The target, a DUF4352 domain-containing protein from Actinomadura: MNKLTAALVGGAALATTLATALPASADAGHRVAPNASLQGTADVSSAAKMVRTGKIHYYKAKEIRGAKVYGHWYWARKGKAPAFVFVVIKVKDTRGDGKSAGFCYDLSASKTEPAIHDWCLVNRNGNGTTSRFTGALEGGQKFRVYAAVGRLDTKKHIFYTSLVGPKFRVR

The starting binder, a nanobody (VHH): EVQLVESGGGLVQTGDSLRLSCAASGSLSDDVVMAWFRQAPGKQRELVARVLDDGSTLYADFAKVRFTISRDTAKQTVYLQMSSLRPEDTAVYYCAVSTPLRLYWGQGTQVTVSS

A model of the two together, with the target as the first chain:
């Protein structure tokens, strides 16, 4: 039984990024980020006033059992405010095992900068559903993401991961 | 715009204590994470400790016995109480504050521990 766990973790990309960033955070659980569009200048209801100013960049985390995490981002502007990165996030729950799929991320300026804390956005709607989130990253904030599966404690707003994919830099 | 200012660094001797402070200017939401990092010469920056909005903490192994992180939400300030300092604690100490959307860094304060 333990040999299978080592095989799941033993991929080259998994060994270098997951070991340094995730082990301590995964045990303690992760804060659930606010699920009404991530705070910033973007408002879903007023998105019609937002103007895209750059190319659309698509991304997809490595799929894991129970979770697909993907989406896109682009530079945008709203009125005379400074430009921001608008992010669309999709989280598909792909197993009916009583666990939830999550999009987990940290904020960093470079790929070697240490993470302060991981946040997660969690699909609460069960197997076969896709949850959509949006956010506005002011100042061109960069981030690294991974797919996760776990249990959501709705009282504490903490997501306890039991399986995670490799972390990668979206921008 | 949020700016972070560290203070409390300096030159001390082995065994001494220091208290670092970091005050955030500007408006922060309540759900921020506050932390201390350090970077010794020739090394990568490493987490010392972090504290969440609910008061829960996480410490690096080297810090969990000798250092205490705390915060004052009303003053938007995070502290690092360092005790039993050793020469290997010599580093620039950086304050960091994270929202779900943005990470802020201070400019750092030097701590030097002599034999």
């Amino acid at each position: 039984m333990n040999k299978l766990t080592a095989a799941l973790v033993g991929g080259a990309a998994l060994a270098t990024t997951l070991a340094t960033a995730l082990p301590a955070s995964a045990d303690a659980g992760h804060r659930v980020a606010p699920n009404a569009s991530l705070q910033g200048t973007a408002d879903v209801s007023s998105a019609a006033k937002m103007v895209r100013t750059g190319k659309i960049h698509y991304y997809k985390a490595k799929e894991i059992r129970g979770a697909k995490v993907y989406g896109h981002w682009y530079w945008a502007r709203k009125g005379k405010a400074p430009a921001f990165v608008f992010v669309v996030i999709k989280v598909k729950d792909t197993r009916g095992d009583g666990k939830s799929a999550g999009f987990c991320y940290d904020l960093s300026a470079s790929k070697t900068e240490p993470a302060i804390h991981d946040w997660c956005l969690v699909n609460r709607n069960g197997n076969g559903t896709t949850s959509r989130f949006t956010g506005a990253l002011e100042g061109g904030q960069k981030f690294r993401v991974y797919a996760a599966v776990g249990r959501l404690d709705t009282k504490k707003h903490i997501f306890y991961t039991s399986l995670v994919g490799p972390k990668f830099r979206v921008r | 715009e949020v700016q972070l200012v560290e203070s409390g660094g300096g030159l001390v001797q082995t065994g001494d204590s220091l208290r670092l402070s970091c005050a955030a200017s500007g408006s922060l939401s309540d759900d921020v994470v506050m932390a201390w990092f350090r970077q010794a010469p020739g090394k990568q920056r490493e987490l010392v400790a972090r504290v969440l909005d609910d008061g829960s903490t996480l410490y690096a192994d080297f810090a969990k016995v000798r250092f205490t992180i705390s915060r004052d939400t009303a003053k938007q300030t995070v502290y690092l109480q360092m005790s039993s300092l050793r020469p290997e604690d010599t580093a620039v100490y950086y304050c960091a504050v994270s929202t779900p959307l943005r990470l802020y860094w201070g400019q750092g304060t030097q701590v030097t521990v002599s034999s």

The site combined target strands, bearing Tyr105, Trp119 and Leu137, with loops bearing Arg31, Pro114, Ile116, His117, Glu138 and Gln141. At the start, binder Val33, Ala35, Phe37, Ser98 and Leu103 gathered around target Ile116. Pro100, in the binder's third binding loop (CDR3), lay against target Trp119, while Asp53 and Asp54 in CDR2 formed salt bridges with target Arg31.

All structures and binding effects here were predicted by computer, not measured. Residues are numbered sequentially along each chain, not by an antibody scheme, and every substitution was in the binder.

## Candidate 1

When methionine 34 to phenylalanine, serine 98 to phenylalanine and proline 100 to tryptophan were introduced into the starting design, predicted binding declined sharply.

Binder Met34 had grazed target Ile116, and binder Ser98 had rested against it. Binder Pro100 had fitted against target Ala33, Pro34 and Trp119, with a backbone hydrogen bond to Tyr105. The variant could not be placed reliably. All the new side chains were larger, so crowding was a plausible cause.

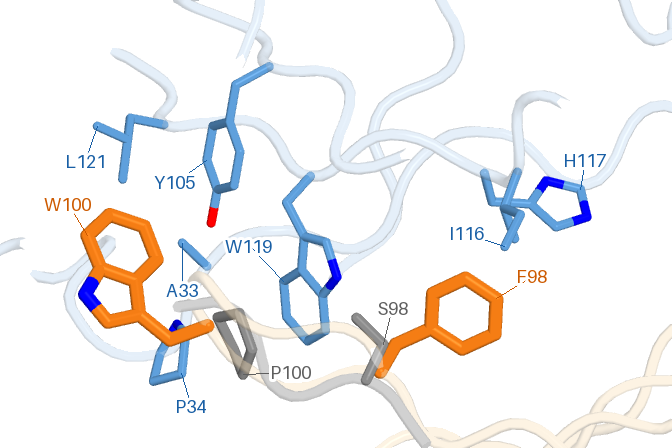
Proline 100 to tryptophan and serine 98 to phenylalanine, with old side chains gray, new ones orange and target residues, including Pro34, Ile116 and Trp119, blue. Each close-up shows one of several predicted models, with close polar atoms joined by dashes; the text follows the consensus of the predictions, so the two can differ.

## Candidate 2

For predicted binding, arginine 50 to glycine with leucine 103 to valine was very harmful.

Binder Arg50 had only brushed target Ile116 and His117. Binder Leu103 had leaned on target Leu107 and Ile116, its backbone hydrogen-bonded to Gln141. No dependable pose emerged to show which shortened side chain mattered.

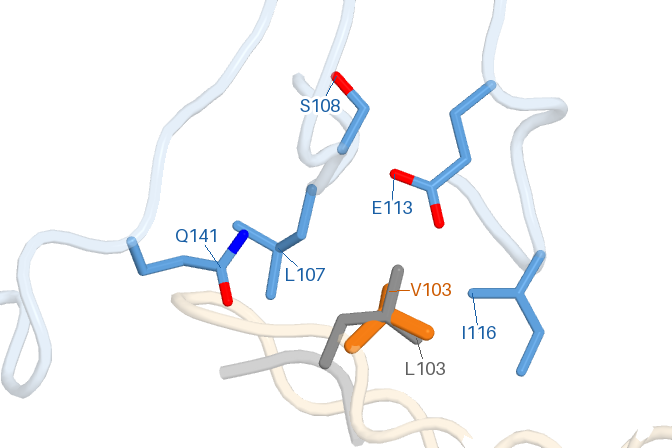
Leucine 103 to valine, overlaid on the earlier pose near target Leu107, Ile116 and Gln141.

## Candidate 3

Serine 98 to threonine with leucine 103 to phenylalanine appeared to leave modelled affinity far lower.

Binder Thr98 kept target Ile116 and reached Trp119, while binder Phe103 retained the leucine's partners. Elsewhere, binder Pro100 lost target Pro34, but binder Arg50 and Leu101 gained packing. These contacts did not explain so large a decline, a reminder that touching more need not mean fitting better.

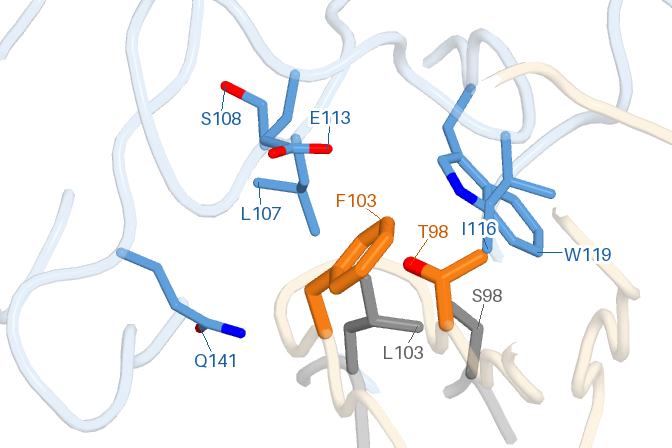
Leucine 103 to phenylalanine and serine 98 to threonine, with target Leu107, Ile116, Trp119 and Gln141.

## Candidate 4

Following leucine 101 to methionine and leucine 103 to phenylalanine, computed affinity decreased greatly from that of the running best, still the starting design.

Binder Leu101 had lain against target Leu38, Gln39 and Leu137, and binder Leu103 against target Leu107 and Ile116. Both replacements were hydrophobic, yet the pose became uncertain, suggesting that hydrophobicity alone was not enough.

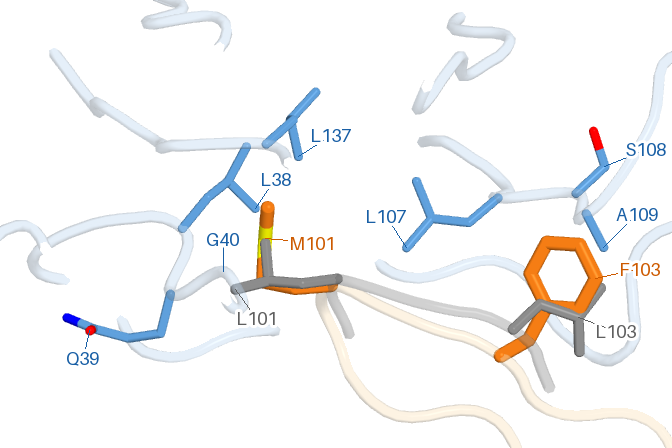
Leucine 101 to methionine and leucine 103 to phenylalanine, with target Leu38, Leu107 and Leu137.

## Candidate 5

Compared with the running best, leucine 58 to glutamine with leucine 101 to arginine gave better predicted binding. Both were carried forward.

In a shifted pose, binder Arg101 still touched target Leu38 and Leu137, but added a hydrogen bond to the Ser37 backbone, plus a salt bridge and a backbone-to-backbone hydrogen bond with Glu138. Arginine's hydrocarbon stem and charged tip suit a hydrophobic patch beside an acid. Binder Gln58 merely grazed target Ala28, where leucine had made no steady contact, so the arginine was the likelier contributor, though it was not tested alone.

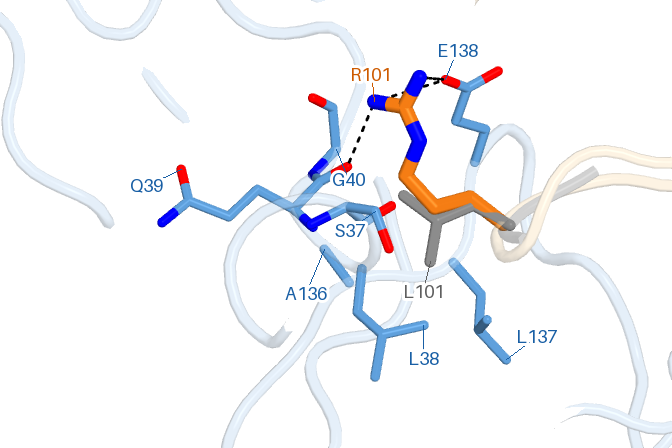
Leucine 101 to arginine, with target Ser37, Leu38, Leu137 and Glu138.

## Candidate 6

When valine 33 to histidine, alanine 96 to isoleucine and arginine 101 to alanine entered the running best, predicted binding fell steeply.

The pose moved. Binder His33 traded target Ile116 for Arg31, and binder Ile96 settled against target Ile116. Binder Ala101 touched target Leu38 and Gln39 but lost the arginine's polar bonds. Binder Arg102 took up a salt bridge with target Glu138, apparently without making good the losses.

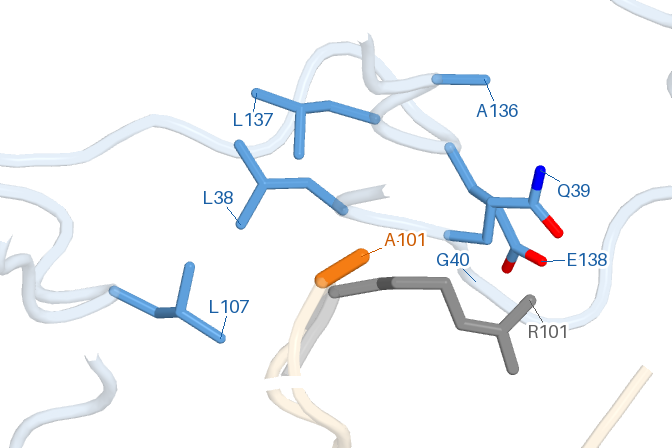
Arginine 101 to alanine, with target Leu38, Gln39 and Glu138.

## Candidate 7

For modelled binding, arginine 101 to glutamate with arginine 102 to tyrosine was severely harmful.

Both arginines had touched target Glu138, and neither replacement held any steady contact. The binder shifted, also losing the salt bridge from its Asp54 to target Arg31. Removing positive charges and placing an acid near target Glu138 probably turned attraction into repulsion.

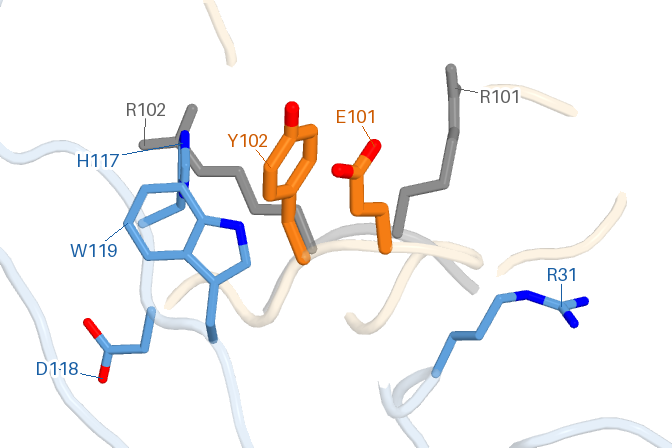
Arginine 101 to glutamate and arginine 102 to tyrosine, with the old binder overlaid on the new pose and target Arg31, His117, Asp118 and Trp119 drawn.

## Candidate 8

Arginine 50 to tyrosine, serine 98 to leucine and leucine 103 to glycine seemed to leave predicted affinity much lower.

In the running best, binder Arg50 hydrogen-bonded to the backbone of target Ile116, while binder Ser98 and Leu103 pressed against that same residue. The variant had no trustworthy pose, perhaps because this grip was disturbed from several sides at once.

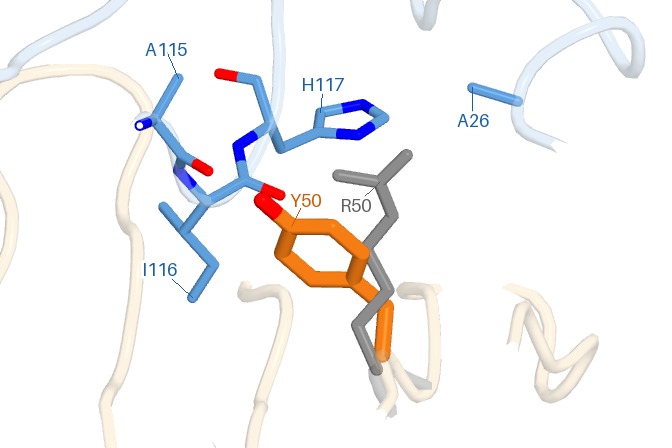
Arginine 50 to tyrosine, overlaid on the earlier pose near target Ala115, Ile116 and His117.

## Candidate 9

After aspartate 31 to valine and arginine 50 to tyrosine, expected affinity decreased sharply relative to the running best.

Binder Asp31 had only skimmed target Pro34, Ser37 and Trp119. The new complex was too uncertain to read, but a rigid tyrosine ring may have been unable to reproduce the flexible arginine's bond to the target Ile116 backbone.

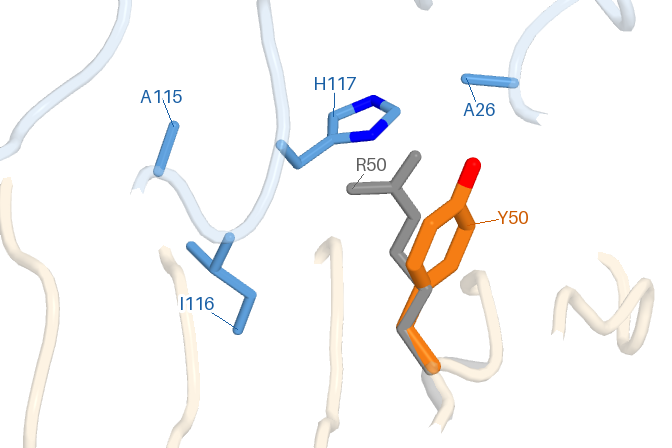
Arginine 50 to tyrosine, superimposed on the earlier pose with target Ala26, Ile116 and His117.

## Candidate 10

Against the running best, arginine 50 to glycine with serine 98 to asparagine was predicted to bind far worse.

No reliable pose was found. Glycine has no side chain to reach the backbone of target Ile116, and asparagine may have fitted poorly where the smaller serine had met that residue.

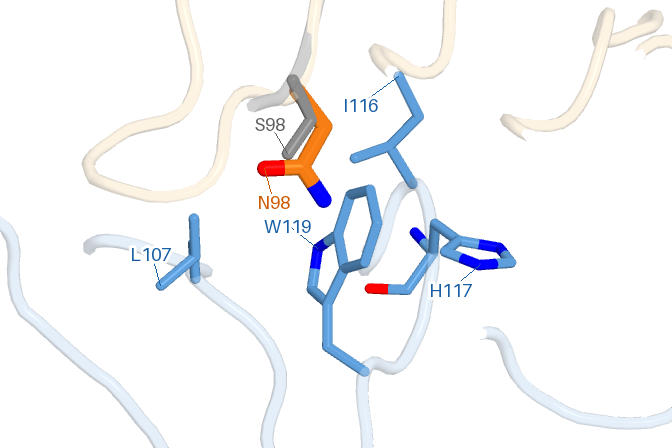
Serine 98 to asparagine, overlaid on the earlier pose near target Ile116 and Trp119.

## Candidate 11

When aspartate 53 to threonine, serine 98 to tryptophan and arginine 101 to leucine were introduced, computed binding declined greatly.

These substitutions removed charges that had paired with target Arg31 and Glu138, and put a bulky ring at a position beside target Ile116. Any of them could have contributed, and the binder's placement was too doubtful to distinguish them.

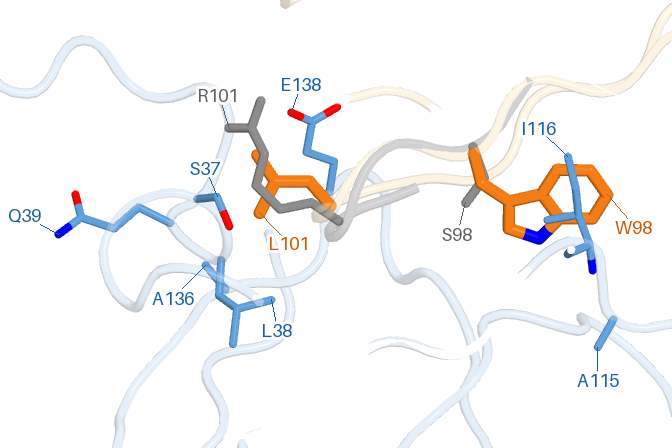
Arginine 101 to leucine and serine 98 to tryptophan, overlaid on the earlier pose with target Leu38, Ile116 and Glu138.

## Candidate 12

For predicted binding, aspartate 31 to asparagine with leucine 52 to phenylalanine was beneficial. Both joined the running best.

Binder Asn31 rested on target Trp119, which the aspartate had only brushed. Binder Phe52 kept the leucine's contact with target His117 and added Arg31, plausibly because an aromatic face suits the flat ends of histidine and arginine. As the pose adjusted, binder Ser98 gained a hydrogen bond to target Trp119 and binder Arg45 one to the target Thr112 backbone, while binder Trp105 lost its bond to target Glu113.

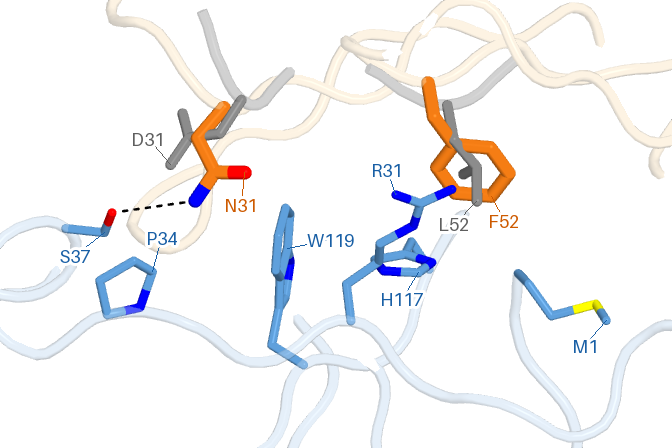
Leucine 52 to phenylalanine and aspartate 31 to asparagine, with target Arg31, His117 and Trp119.

## Candidate 13

Asparagine 31 to proline, arginine 50 to serine and leucine 103 to isoleucine appeared to leave computed affinity far lower.

The replaced residues had engaged target Trp119, Ile116, Leu107 and Gln141, and the variant could not be positioned with confidence. Serine was probably too short to preserve the bond from binder position 50 to the target backbone, although the other changes may also have hurt.

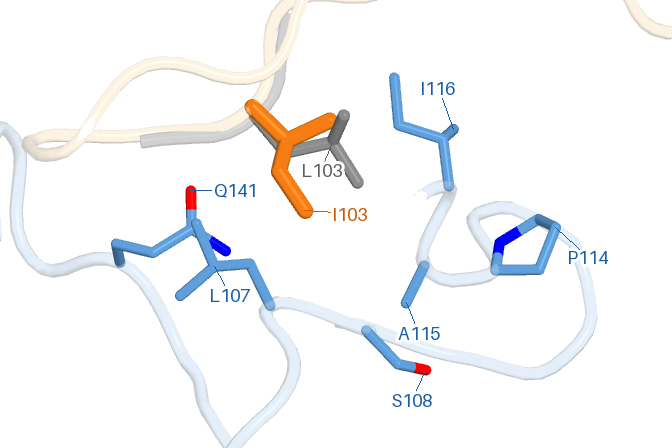
Leucine 103 to isoleucine, overlaid on the earlier pose near target Leu107, Ile116 and Gln141.

## Candidate 14

Following serine 29 to proline, phenylalanine 52 to tryptophan and leucine 103 to alanine, predicted affinity increased over the running best. All were carried forward.

Binder Trp52 offered a broader ring to target Arg31 and His117. Binder position 29 made no steady contact before or after, though proline may have stiffened its loop. Binder Ala103 gave up target Leu107 and Ile116 but kept its backbone bond to Gln141, so the leucine's packing was dispensable in this setting.

Elsewhere, binder Arg101 and Trp105 gained hydrogen bonds to the target's Ala136 backbone and Glu113, respectively. Binder Val33 and Ala35 lost target Ile116, and binder Arg45 lost its bond to target Thr112. No single substitution could be credited.

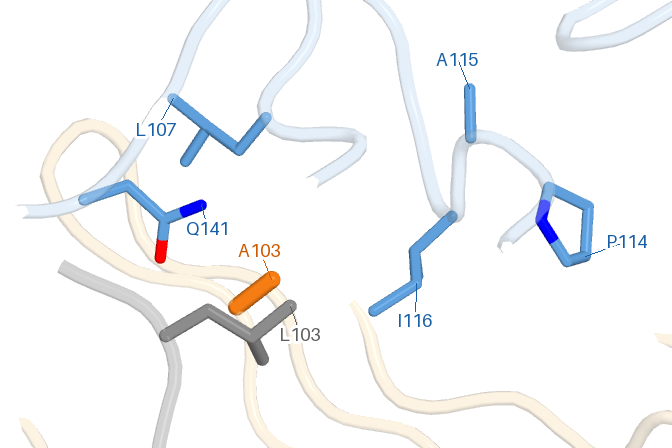
Leucine 103 to alanine, with target Leu107, Ile116 and Gln141.

## Candidate 15

Set against the running best, threonine 57 to serine with proline 100 to lysine gave far worse modelled binding.

Binder position 57 had no steady partner in either form. In a shifted pose, binder Lys100 kept target Pro34 but lost the proline's packing against target Trp119 and its backbone bond to Tyr105. Binder Val33 also parted from target Trp119. Proline's compact ring probably both fitted that aromatic surface and held CDR3 in shape.

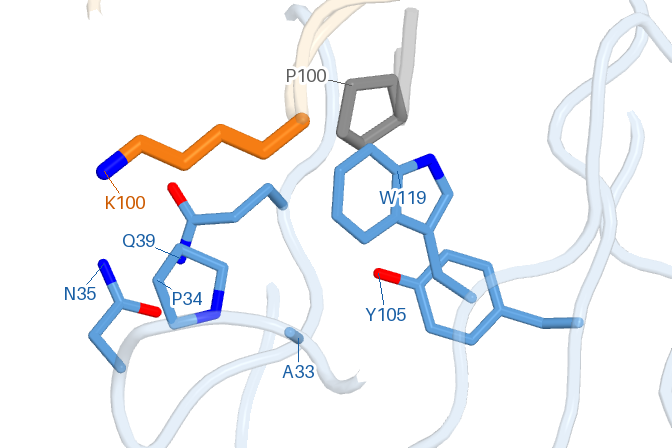
Proline 100 to lysine, with target Pro34, Tyr105 and Trp119.

## Candidate 16

When serine 56 to arginine, valine 97 to tyrosine and arginine 101 to isoleucine were introduced into the running best, predicted binding declined.

Binder Ser56 had hydrogen-bonded to target Arg31. Its replacement brought a like charge close to that residue, although it reached target Ala28 and Ile158. Binder Tyr97, like the valine, hardly met target Ile116, and binder Ile101 touched target Leu137 but lost Ala136 and Glu138. The pose shifted, and the salt bridge with target Arg31 passed from binder Asp54 to Asp53. Poorer charge matching plausibly outweighed the new contacts.

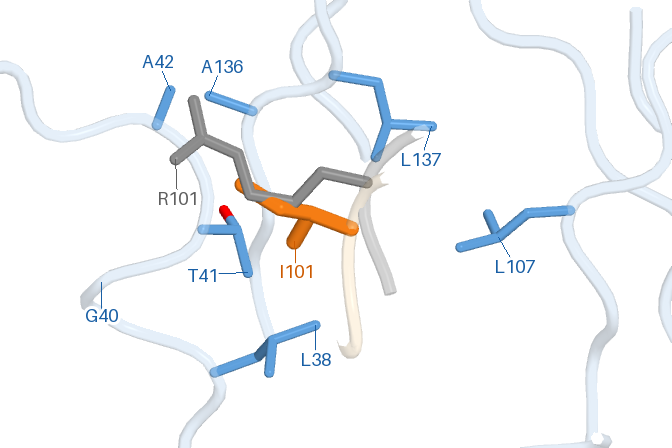
Arginine 101 to isoleucine, with target Leu38, Ala136 and Leu137.

## The overall best

Candidate 14 was the overall best, with far better predicted binding than the start. It had acquired Pro29, Asn31, Trp52, Gln58, Arg101 and Ala103.

Its sequence: EVQLVESGGGLVQTGDSLRLSCAASGSLPDNVVMAWFRQAPGKQRELVARVWDDGSTQYADFAKVRFTISRDTAKQTVYLQMSSLRPEDTAVYYCAVSTPRRAYWGQGTQVTVSS

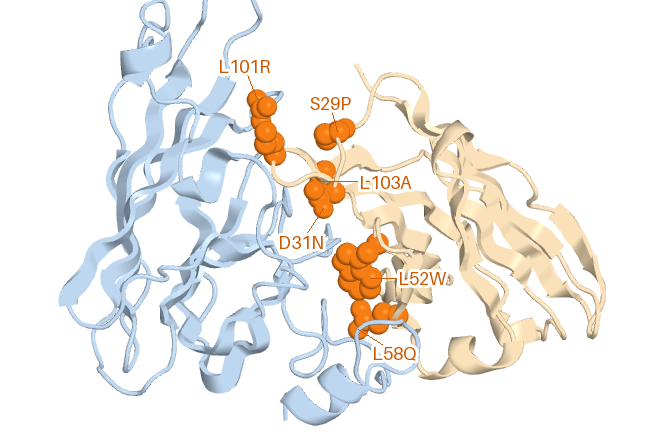
The whole final complex, with the target pale blue, the binder pale orange and side chains that differ from the start as orange spheres.

Because substitutions always came in groups, the preferences of single positions remain inferences. At the centre, the predictions favored aromatic binder Phe37 and Trp105 against target Pro114 and Ile116, with compact binder Val33, Ala96, Ser98 and Pro100 across the target surface from Ile116 to Trp119. Around them, they favored a long hydrogen-bond donor, binder Arg50, at the target Ile116 backbone and a positive charge, binder Arg101, at target Glu138. Target Arg31 was best met by an aromatic ring at binder position 52, an acid at 54 and a small polar residue at 56. At binder position 103, alanine sufficed, with its backbone bond to target Gln141 intact.

The predictions favored avoiding anything larger than serine at binder position 98, any replacement of binder Arg50, Pro100 or Arg101, and like charges beside target Arg31 or Glu138.